This site confronted a binder with charged and nonpolar chemistry side by side. The target, a heavy-metal-associated domain-containing protein from Actinomycetota, offered a helix bearing both glutamates and arginine, next to strands where arginines lay among valines and an exposed phenylalanine. A nanobody had to accommodate those charges while covering the greasy surface between them. All structures and binding effects described here were computed, not measured.

Target sequence: MDEFVLGVTGMDCGACERRIEVSLGKVAGVRRVFADHDANQVRVVLDQGGSEAAVRATITAAGFQVKL

Starting nanobody: QVQLVQSGGGLVQAGGSLRLSCAASVRLTSSYFLGWYRQAPGKQRELVADIGRYGRTYYADSGKGRFTISRDNAKNTVYLQMNRLKPEDTAVYYCHADDFGPGGESAWGQGTQVTVSS

In silico complex, binder last:
Amino acid sequence: MDEFVLGVTGMDCGACERRIEVSLGKVAGVRRVFADHDANQVRVVLDQGGSEAAVRATITAAGFQVKL
Amino acid sequence: QVQLVQSGGGLVQAGGSLRLSCAASVRLTSSYFLGWYRQAPGKQRELVADIGRYGRTYYADSGKGRFTISRDNAKNTVYLQMNRLKPEDTAVYYCHADDFGPGGESAWGQGTQVTVSS
């Protein structure tokens, strides 16, 4: 079980939080997602099959910017 | 302090169904994840299912396709519908509330015995 927090910009409202959470919920191995637009953070919990790289790519594909 | 009160366990024959309920003592904020875990004798407590604030579900492999987690935010209650039960599902089932907000806390329910006879 792996838990991490990503810096994510471009989220300006609660609707953006929902969009990111829905998109990440479709990624294999994602157990939990919690997006916080006020903090510019997305907190993710992965199972053994999950990939942080896939999470980052999904956020970018959804139109948001992931900090390194 | 959040308190979680469980109900709905018991003894059932293999192939049967049970619905577990877990009610929170106070209205939970939107940052809570709710879940069900189980622990069989001599085993570690394991995740069964999670559900997040928008209703997105996650299932462990052991119950996938047979178990359904749901939540009723108006009643501060999470449910686990267990169908096609097997003797291997025999365990104490615990609900869990986990706050992902700032300063967040977690709480466990008291546990309920589920026994599946063959």

Numbering runs sequentially along each chain, without an antibody scheme. Each round was compared with the parent, the best design up to that point.

## Round 1: S30K and F100M

S30K in CDR1 with F100M in CDR3 was predicted to be damaging. Lys30, like the serine, only grazed the target's Phe34. Met100 made a backbone hydrogen bond to target Arg43 but lost the phenylalanine's contact with Val45, and binder Tyr58 stopped packing against target Asp47. The lost packing may have outweighed the new bond.

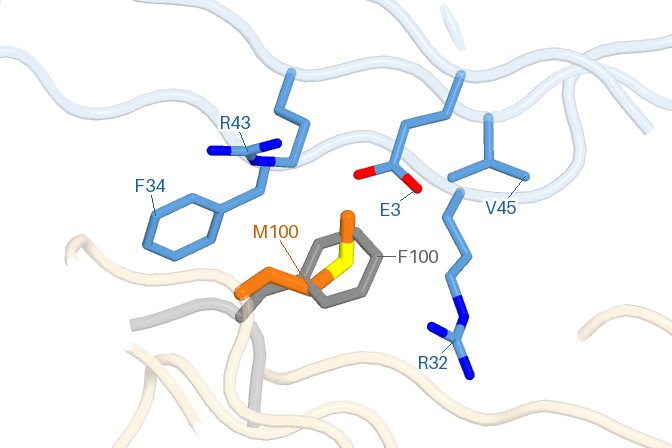
F100M near target Arg32, Phe34, Arg43 and Val45, with the old side chain gray, the new one orange and target residues blue. The close-ups each come from a single predicted structure, whose polar contacts are dashed; some don't hold up in repeat predictions, and the text doesn't count them.

## Round 2: S31H and F33I

The CDR1 swaps S31H and F33I were strongly disfavored by the calculation, which could not place the variant reliably. Binder Ser31 and Phe33 had both rested on the target's Phe34, with Phe33 also covering Arg32. Histidine may have crowded this patch, or isoleucine may have covered it poorly.

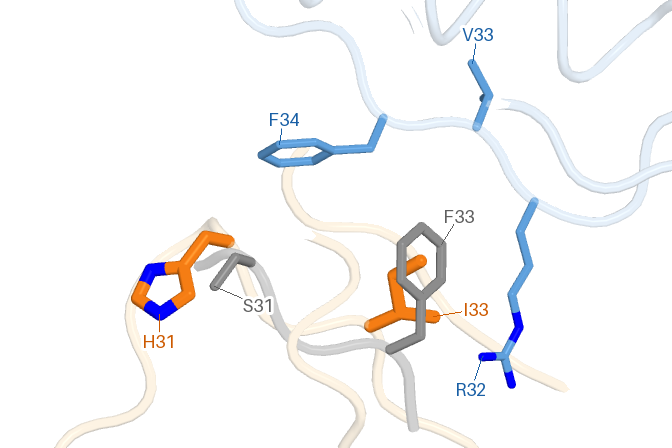
F33I and S31H beside target Arg32, Val33 and Phe34.

## Round 3: D50Y, R53W and Y58R

Together, D50Y, R53W and Y58R in CDR2 had a large negative predicted effect, leaving no dependable binding geometry. The swaps removed Asp50's salt bridges to target Arg31 and Arg32, Arg53's to Glu17 and Glu21, and Tyr58's hydrogen bond to Asp47. Trading an acid for a base near the target's arginines was plausibly costly.

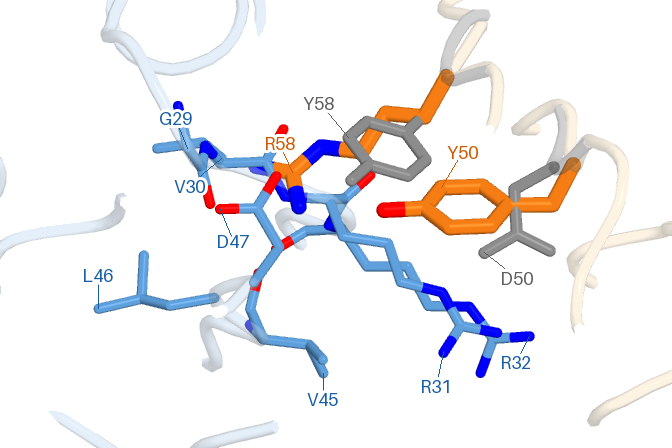
Y58R and D50Y, laid onto the parent's pose, near target Arg31, Arg32 and Asp47.

## Round 4: Y54R and R56Q

With Y54R and R56Q in CDR2, the design was inferior by the score. Arg54 kept the tyrosine's packing on the target helix and added salt bridges to Glu17 and Glu21. Gln56, however, lost the arginine's hydrogen bonds to the target backbone at Gly25, Val30 and Arg31. The new charge pairs apparently did not compensate.

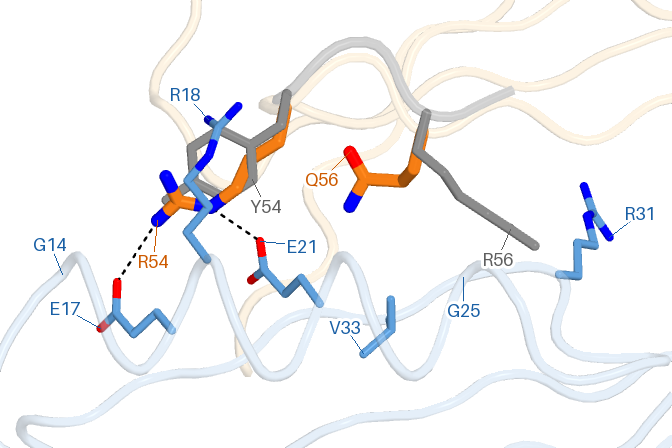
Y54R and R56Q near target Glu17, Arg18, Glu21, Gly25 and Arg31.

## Round 5: R53K and F100E

R53K and F100E were expected to reduce affinity sharply, and no convincing complex emerged. Lysine preserved the charge at binder position 53. Glutamate was the more drastic change, putting an acid where a ring had lain across target Arg32, Phe34, Arg43 and Val45, perhaps too nonpolar a surface despite its arginines.

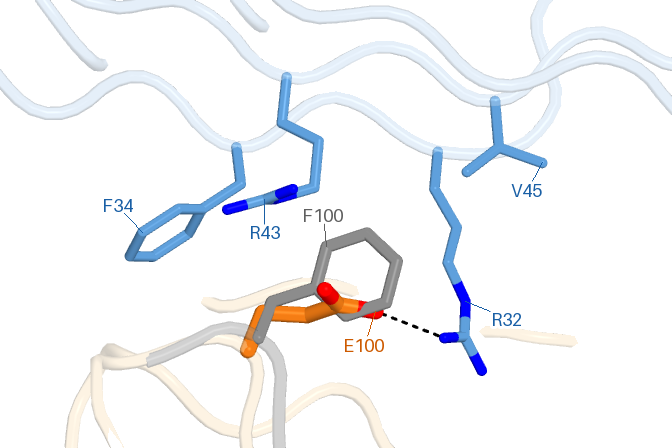
F100E beside target Arg32, Phe34, Arg43 and Val45.

## Round 6: F33W, R56V and F100M

The combination of F33W, R56V and F100M was predicted to be highly advantageous and became the parent. Trp33 gave up the target's Phe34 but spread across Arg31, Arg32 and Val33, hydrogen bonding to the Val33 backbone, as an indole NH can and a phenyl ring cannot. Val56 surrendered the arginine's hydrogen bonds and only brushed the helix, while binder Tyr54 gained packing on target Glu17. Met100 behaved as in round 1. Tryptophan was an appealing explanation, though nothing isolated it.

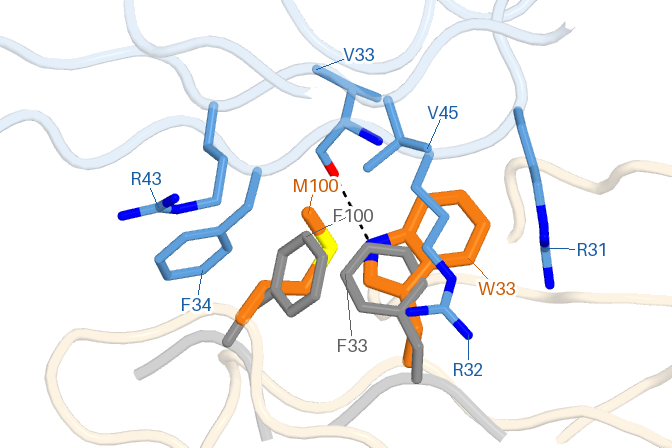
F100M and F33W along target Arg31, Arg32, Val33, Phe34 and Arg43.

## Round 7: R53H and Y54F

R53H with Y54F was superior by the score, and both were carried forward. His53 made no persistent contact, abandoning the salt bridges to target Glu17 and Glu21, while Phe54 packed on Glu17, Arg18 and Glu21 as tyrosine had. The contacts did not explain the gain, but those bridges were evidently dispensable here.

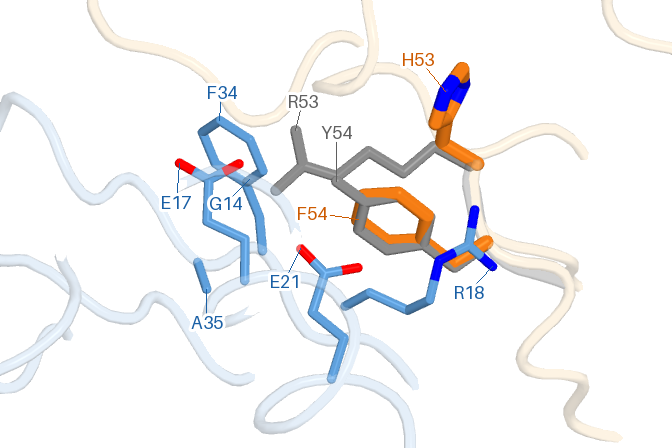
Y54F and R53H near target Glu17, Arg18, Glu21 and Phe34.

## Round 8: S31I, D50Y and Y58D

The predicted effect of S31I, D50Y and Y58D was strongly negative, with no trustworthy pose. As in round 3, the binder lost both the Asp50 salt bridges and the Tyr58 ring that lay against target Val30, Arg31 and Asp47. An aspartate at 58 might also have repelled Asp47.

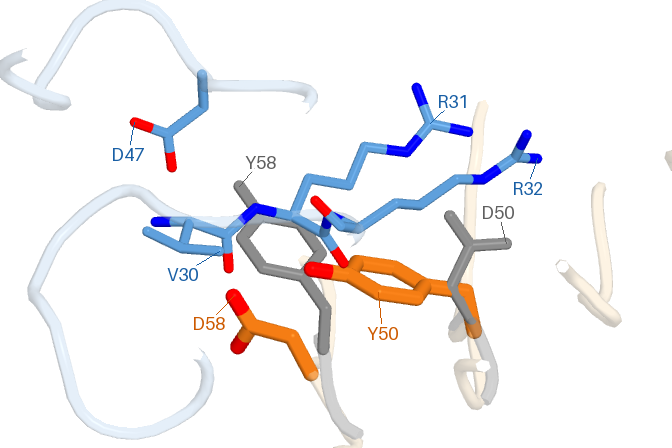
Y58D and D50Y, laid onto the parent's pose, near target Val30, Arg31, Arg32 and Asp47.

## Round 9: S30F and M100R

S30F and M100R were predicted to be severely damaging, and the binder's placement became uncertain. Ser30 had scarcely reached the target, whereas Met100 had nestled against its Arg32, Phe34 and Arg43. Charge repulsion from an arginine there seemed the likelier problem.

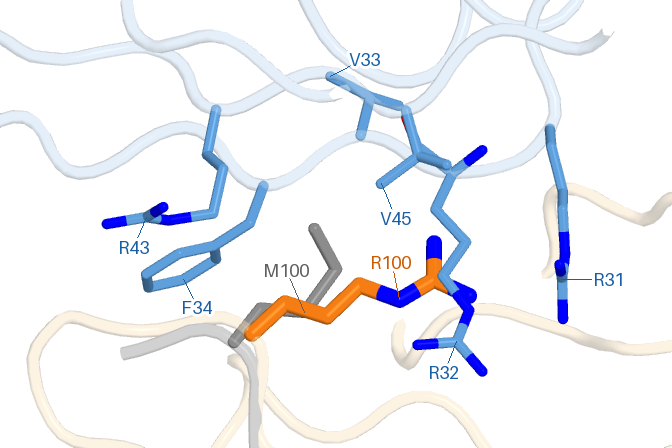
M100R, laid onto the parent's pose, among target Arg32, Phe34 and Arg43.

## Round 10: F54Y, M100I and G101S

The calculation disfavored F54Y, M100I and G101S. Tyr54 added a hydrogen bond to target Glu17, Ser101 packed on Phe34, and binder Pro102 reached Arg43. Ile100 kept the backbone hydrogen bond to Arg43 but no longer packed against it, suggesting that a short, branched side chain fitted less well than methionine.

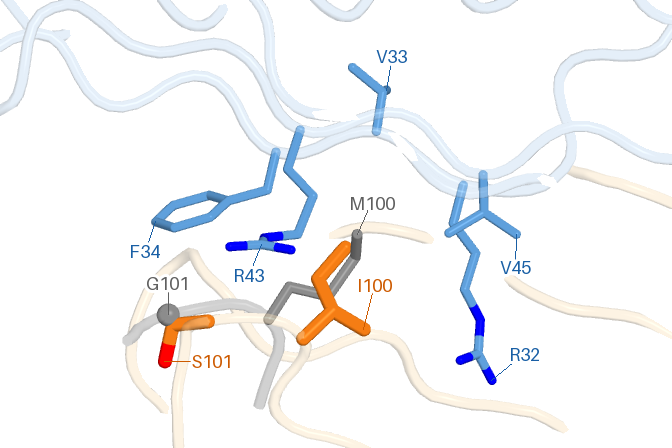
M100I and G101S near target Arg32, Phe34 and Arg43.

## Round 11: F54H and Y58N

F54H plus Y58N proved far inferior by the score. His54 lost the target's Glu17, and Asn58 retained only Arg31. Binder Trp33, Tyr37 and Leu47 all lost their contacts with Arg31, although Met100 gained target Val33. Shrinking these rings seemed to loosen the surrounding interface.

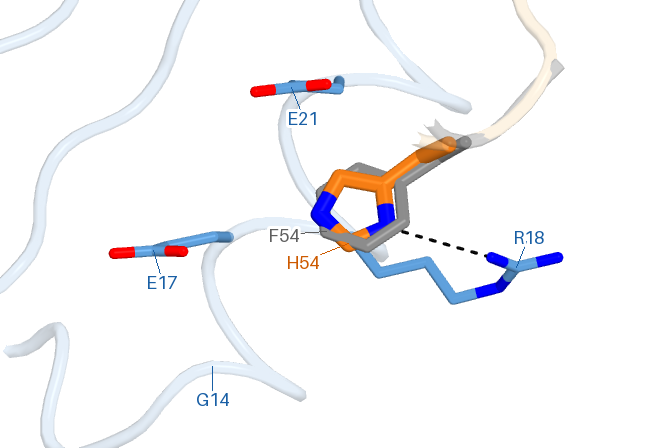
F54H beside target Glu17, Arg18 and Glu21.

## Round 12: F54R and Y58Q

A large drop in affinity was expected from F54R and Y58Q. Arg54 again bridged to target Glu17 and Glu21, and Gln58 hydrogen bonded to the backbone of Gly25 and Val30. But Gln58 lost the tyrosine's packing on Val30 and its hold on Asp47, and binder Trp33 slipped off target Arg31. Added polar bonds appeared a poor substitute for aromatic packing.

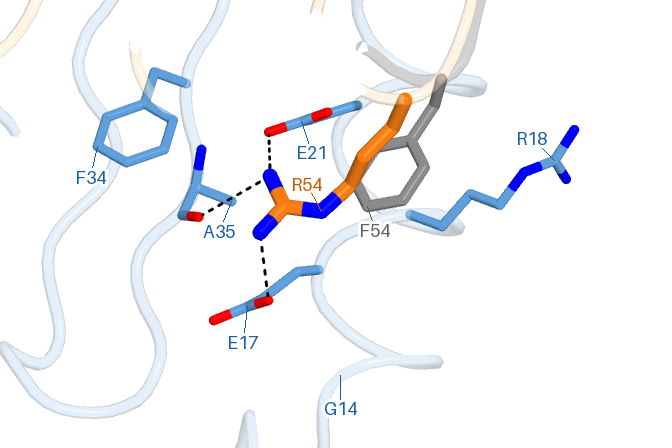
F54R near target Glu17, Arg18, Glu21 and Ala35.

## Round 13: S30K and G101L

S30K and G101L were expected to enhance affinity, giving a new parent. Lys30 now formed a salt bridge with target Glu17, unlike in round 1, possibly because binder Arg53 no longer occupied that acid. Leu101 packed on target Phe34 and Arg43, supplying nonpolar surface that glycine lacked. Nearby, binder Met100 gained target Val33 and Pro102 gained Arg43.

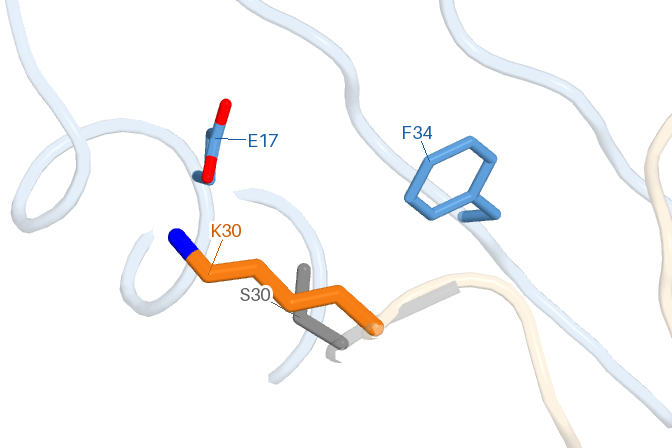
S30K near target Glu17 and Phe34.

## Round 14: Y58G and L101K

Y58G with L101K was heavily disfavored by the calculation. Glycine forfeited all the tyrosine's contacts, and binder Leu47 and Val56 came away from target Arg31 and Val22, respectively. Lys101 stayed on target Phe34 but left Arg43, as might be expected of like charges.

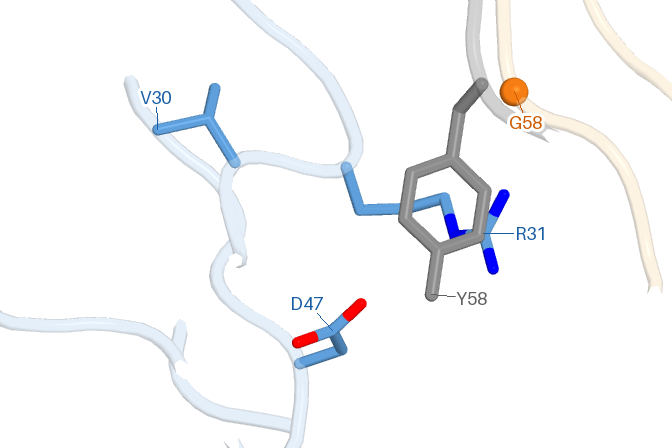
Y58G beside target Val30, Arg31 and Asp47.

## Round 15: S31I, L101Q and P102L

For S31I, L101Q and P102L, the predicted effect was large and negative. Ile31 still lay on the target's Phe34, but Gln101 and Leu102 made only glancing contact. Binder Trp33 lost target Arg31, and Met100 lost Val33. A more polar, less rigid CDR3 may have seated poorly.

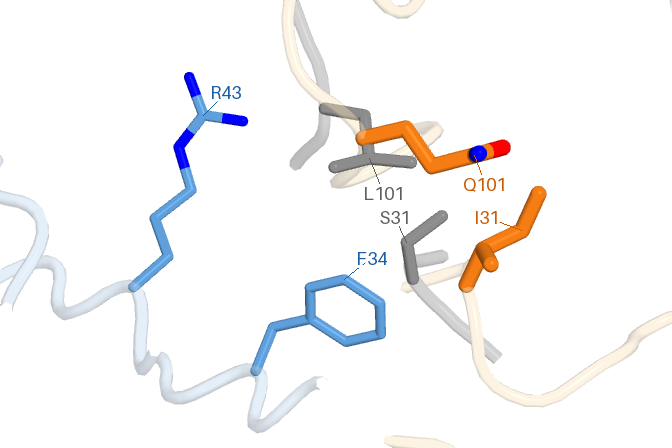
L101Q and S31I near target Phe34 and Arg43.

## Round 16: W33E and Y58F

W33E and Y58F were predicted to be very damaging. Glu33 merely packed on target Arg32, forming no salt bridge and losing the indole's contacts with Arg31 and Val33. Phe58 lost target Val30 and, lacking a hydroxyl, the hydrogen bond to Asp47. Charge complementarity apparently could not replace the broad tryptophan ring.

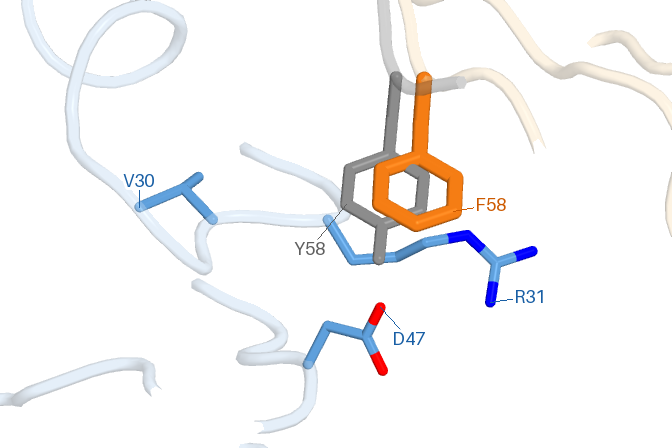
Y58F beside target Val30, Arg31 and Asp47.

## Round 17: F54E and M100R

The variant carrying F54E and M100R was much inferior by the score and had no credible docked arrangement. Both swaps replaced nonpolar packing with probable repulsion, setting an acid by the target's Glu17 and Glu21 and a base by its Arg32 and Arg43.

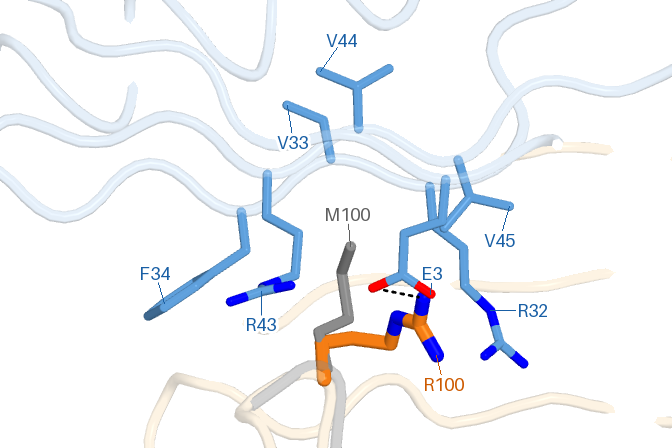
M100R among target Arg32, Val33, Phe34 and Arg43.

## Round 18: W33D and M100F

W33D with M100F was expected to reduce affinity greatly, and the complex could not be modelled with confidence. Phenylalanine at 100 had packed well in the starting design, so suspicion fell mainly on aspartate, which could hardly cover target Arg31, Arg32 and Val33 as tryptophan had.

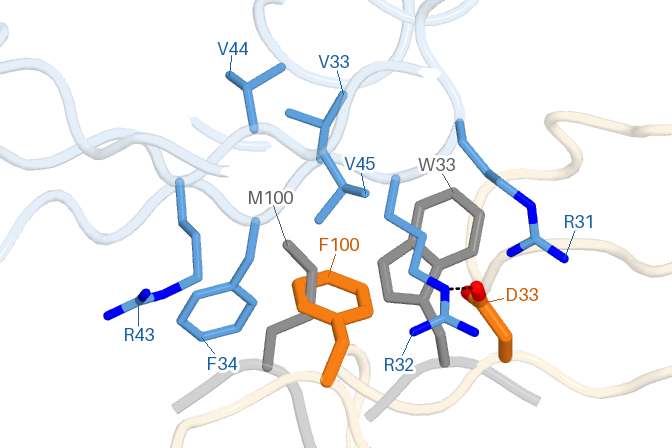
M100F and W33D along target Arg31, Arg32, Val33, Phe34 and Arg43.

## Round 19: S31T, F54M and Y58F

S31T, F54M and Y58F had a negative predicted effect. Thr31 preserved contact with the target's Phe34, though binder Leu101 lost it. Met54 held only target Arg18, and Phe58 kept the tyrosine's packing without its hydrogen bond to Asp47. These modest losses probably added up.

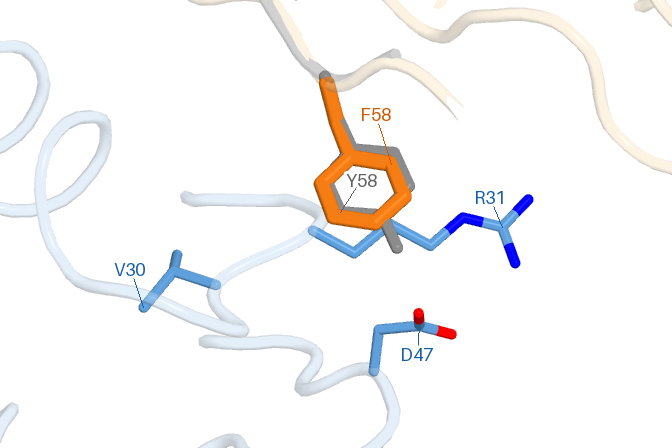
Y58F against target Val30, Arg31 and Asp47.

## What the target wants

The best design came from round 13 and carried S30K, F33W, R53H, Y54F, R56V, F100M and G101L. It was far superior to the start by the score, with a confidently predicted interface.

Final nanobody: QVQLVQSGGGLVQAGGSLRLSCAASVRLTKSYWLGWYRQAPGKQRELVADIGHFGVTYYADSGKGRFTISRDNAKNTVYLQMNRLKPEDTAVYYCHADDMLPGGESAWGQGTQVTVSS

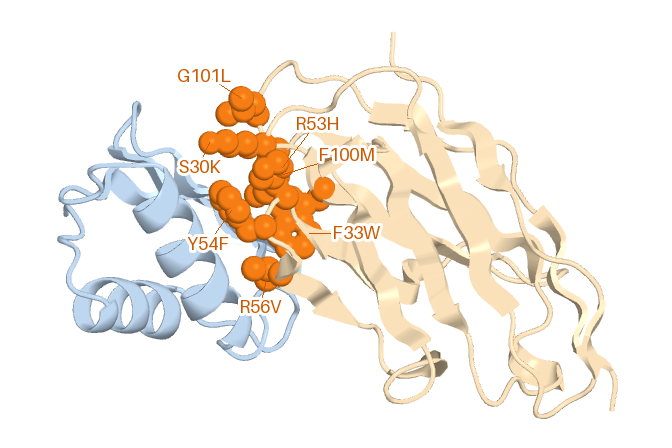
The final complex, with the target pale blue, the binder pale orange and side chains that differ from the start as orange spheres.

The predictions favored broad packing over the target's strands, supported by well-placed charges. Around target Arg31 and Arg32, that meant binder Trp33 bonding to the Val33 backbone, Asp50 and Asp98 supplying counter-charge, and framework Tyr37 and Leu47 holding Arg31. Position 58 suited tyrosine, with a ring for packing and a hydroxyl for target Asp47. The target's Phe34 and Arg43 were best covered by nonpolar Met100, Leu101 and Pro102, with a small Ser31 alongside. On the helix, the calculation preferred binder Phe54 across Glu17, Arg18 and Glu21, Val56 against Glu21 and Val22, and Lys30 paired with Glu17.

The predictions argued against acids at binder position 33, either charge at 100, polar side chains at 101, and replacing Asp50 or Tyr58. Extra salt bridges from position 54 never rescued a variant. Because every round combined swaps, these preferences remained inferences about individual positions.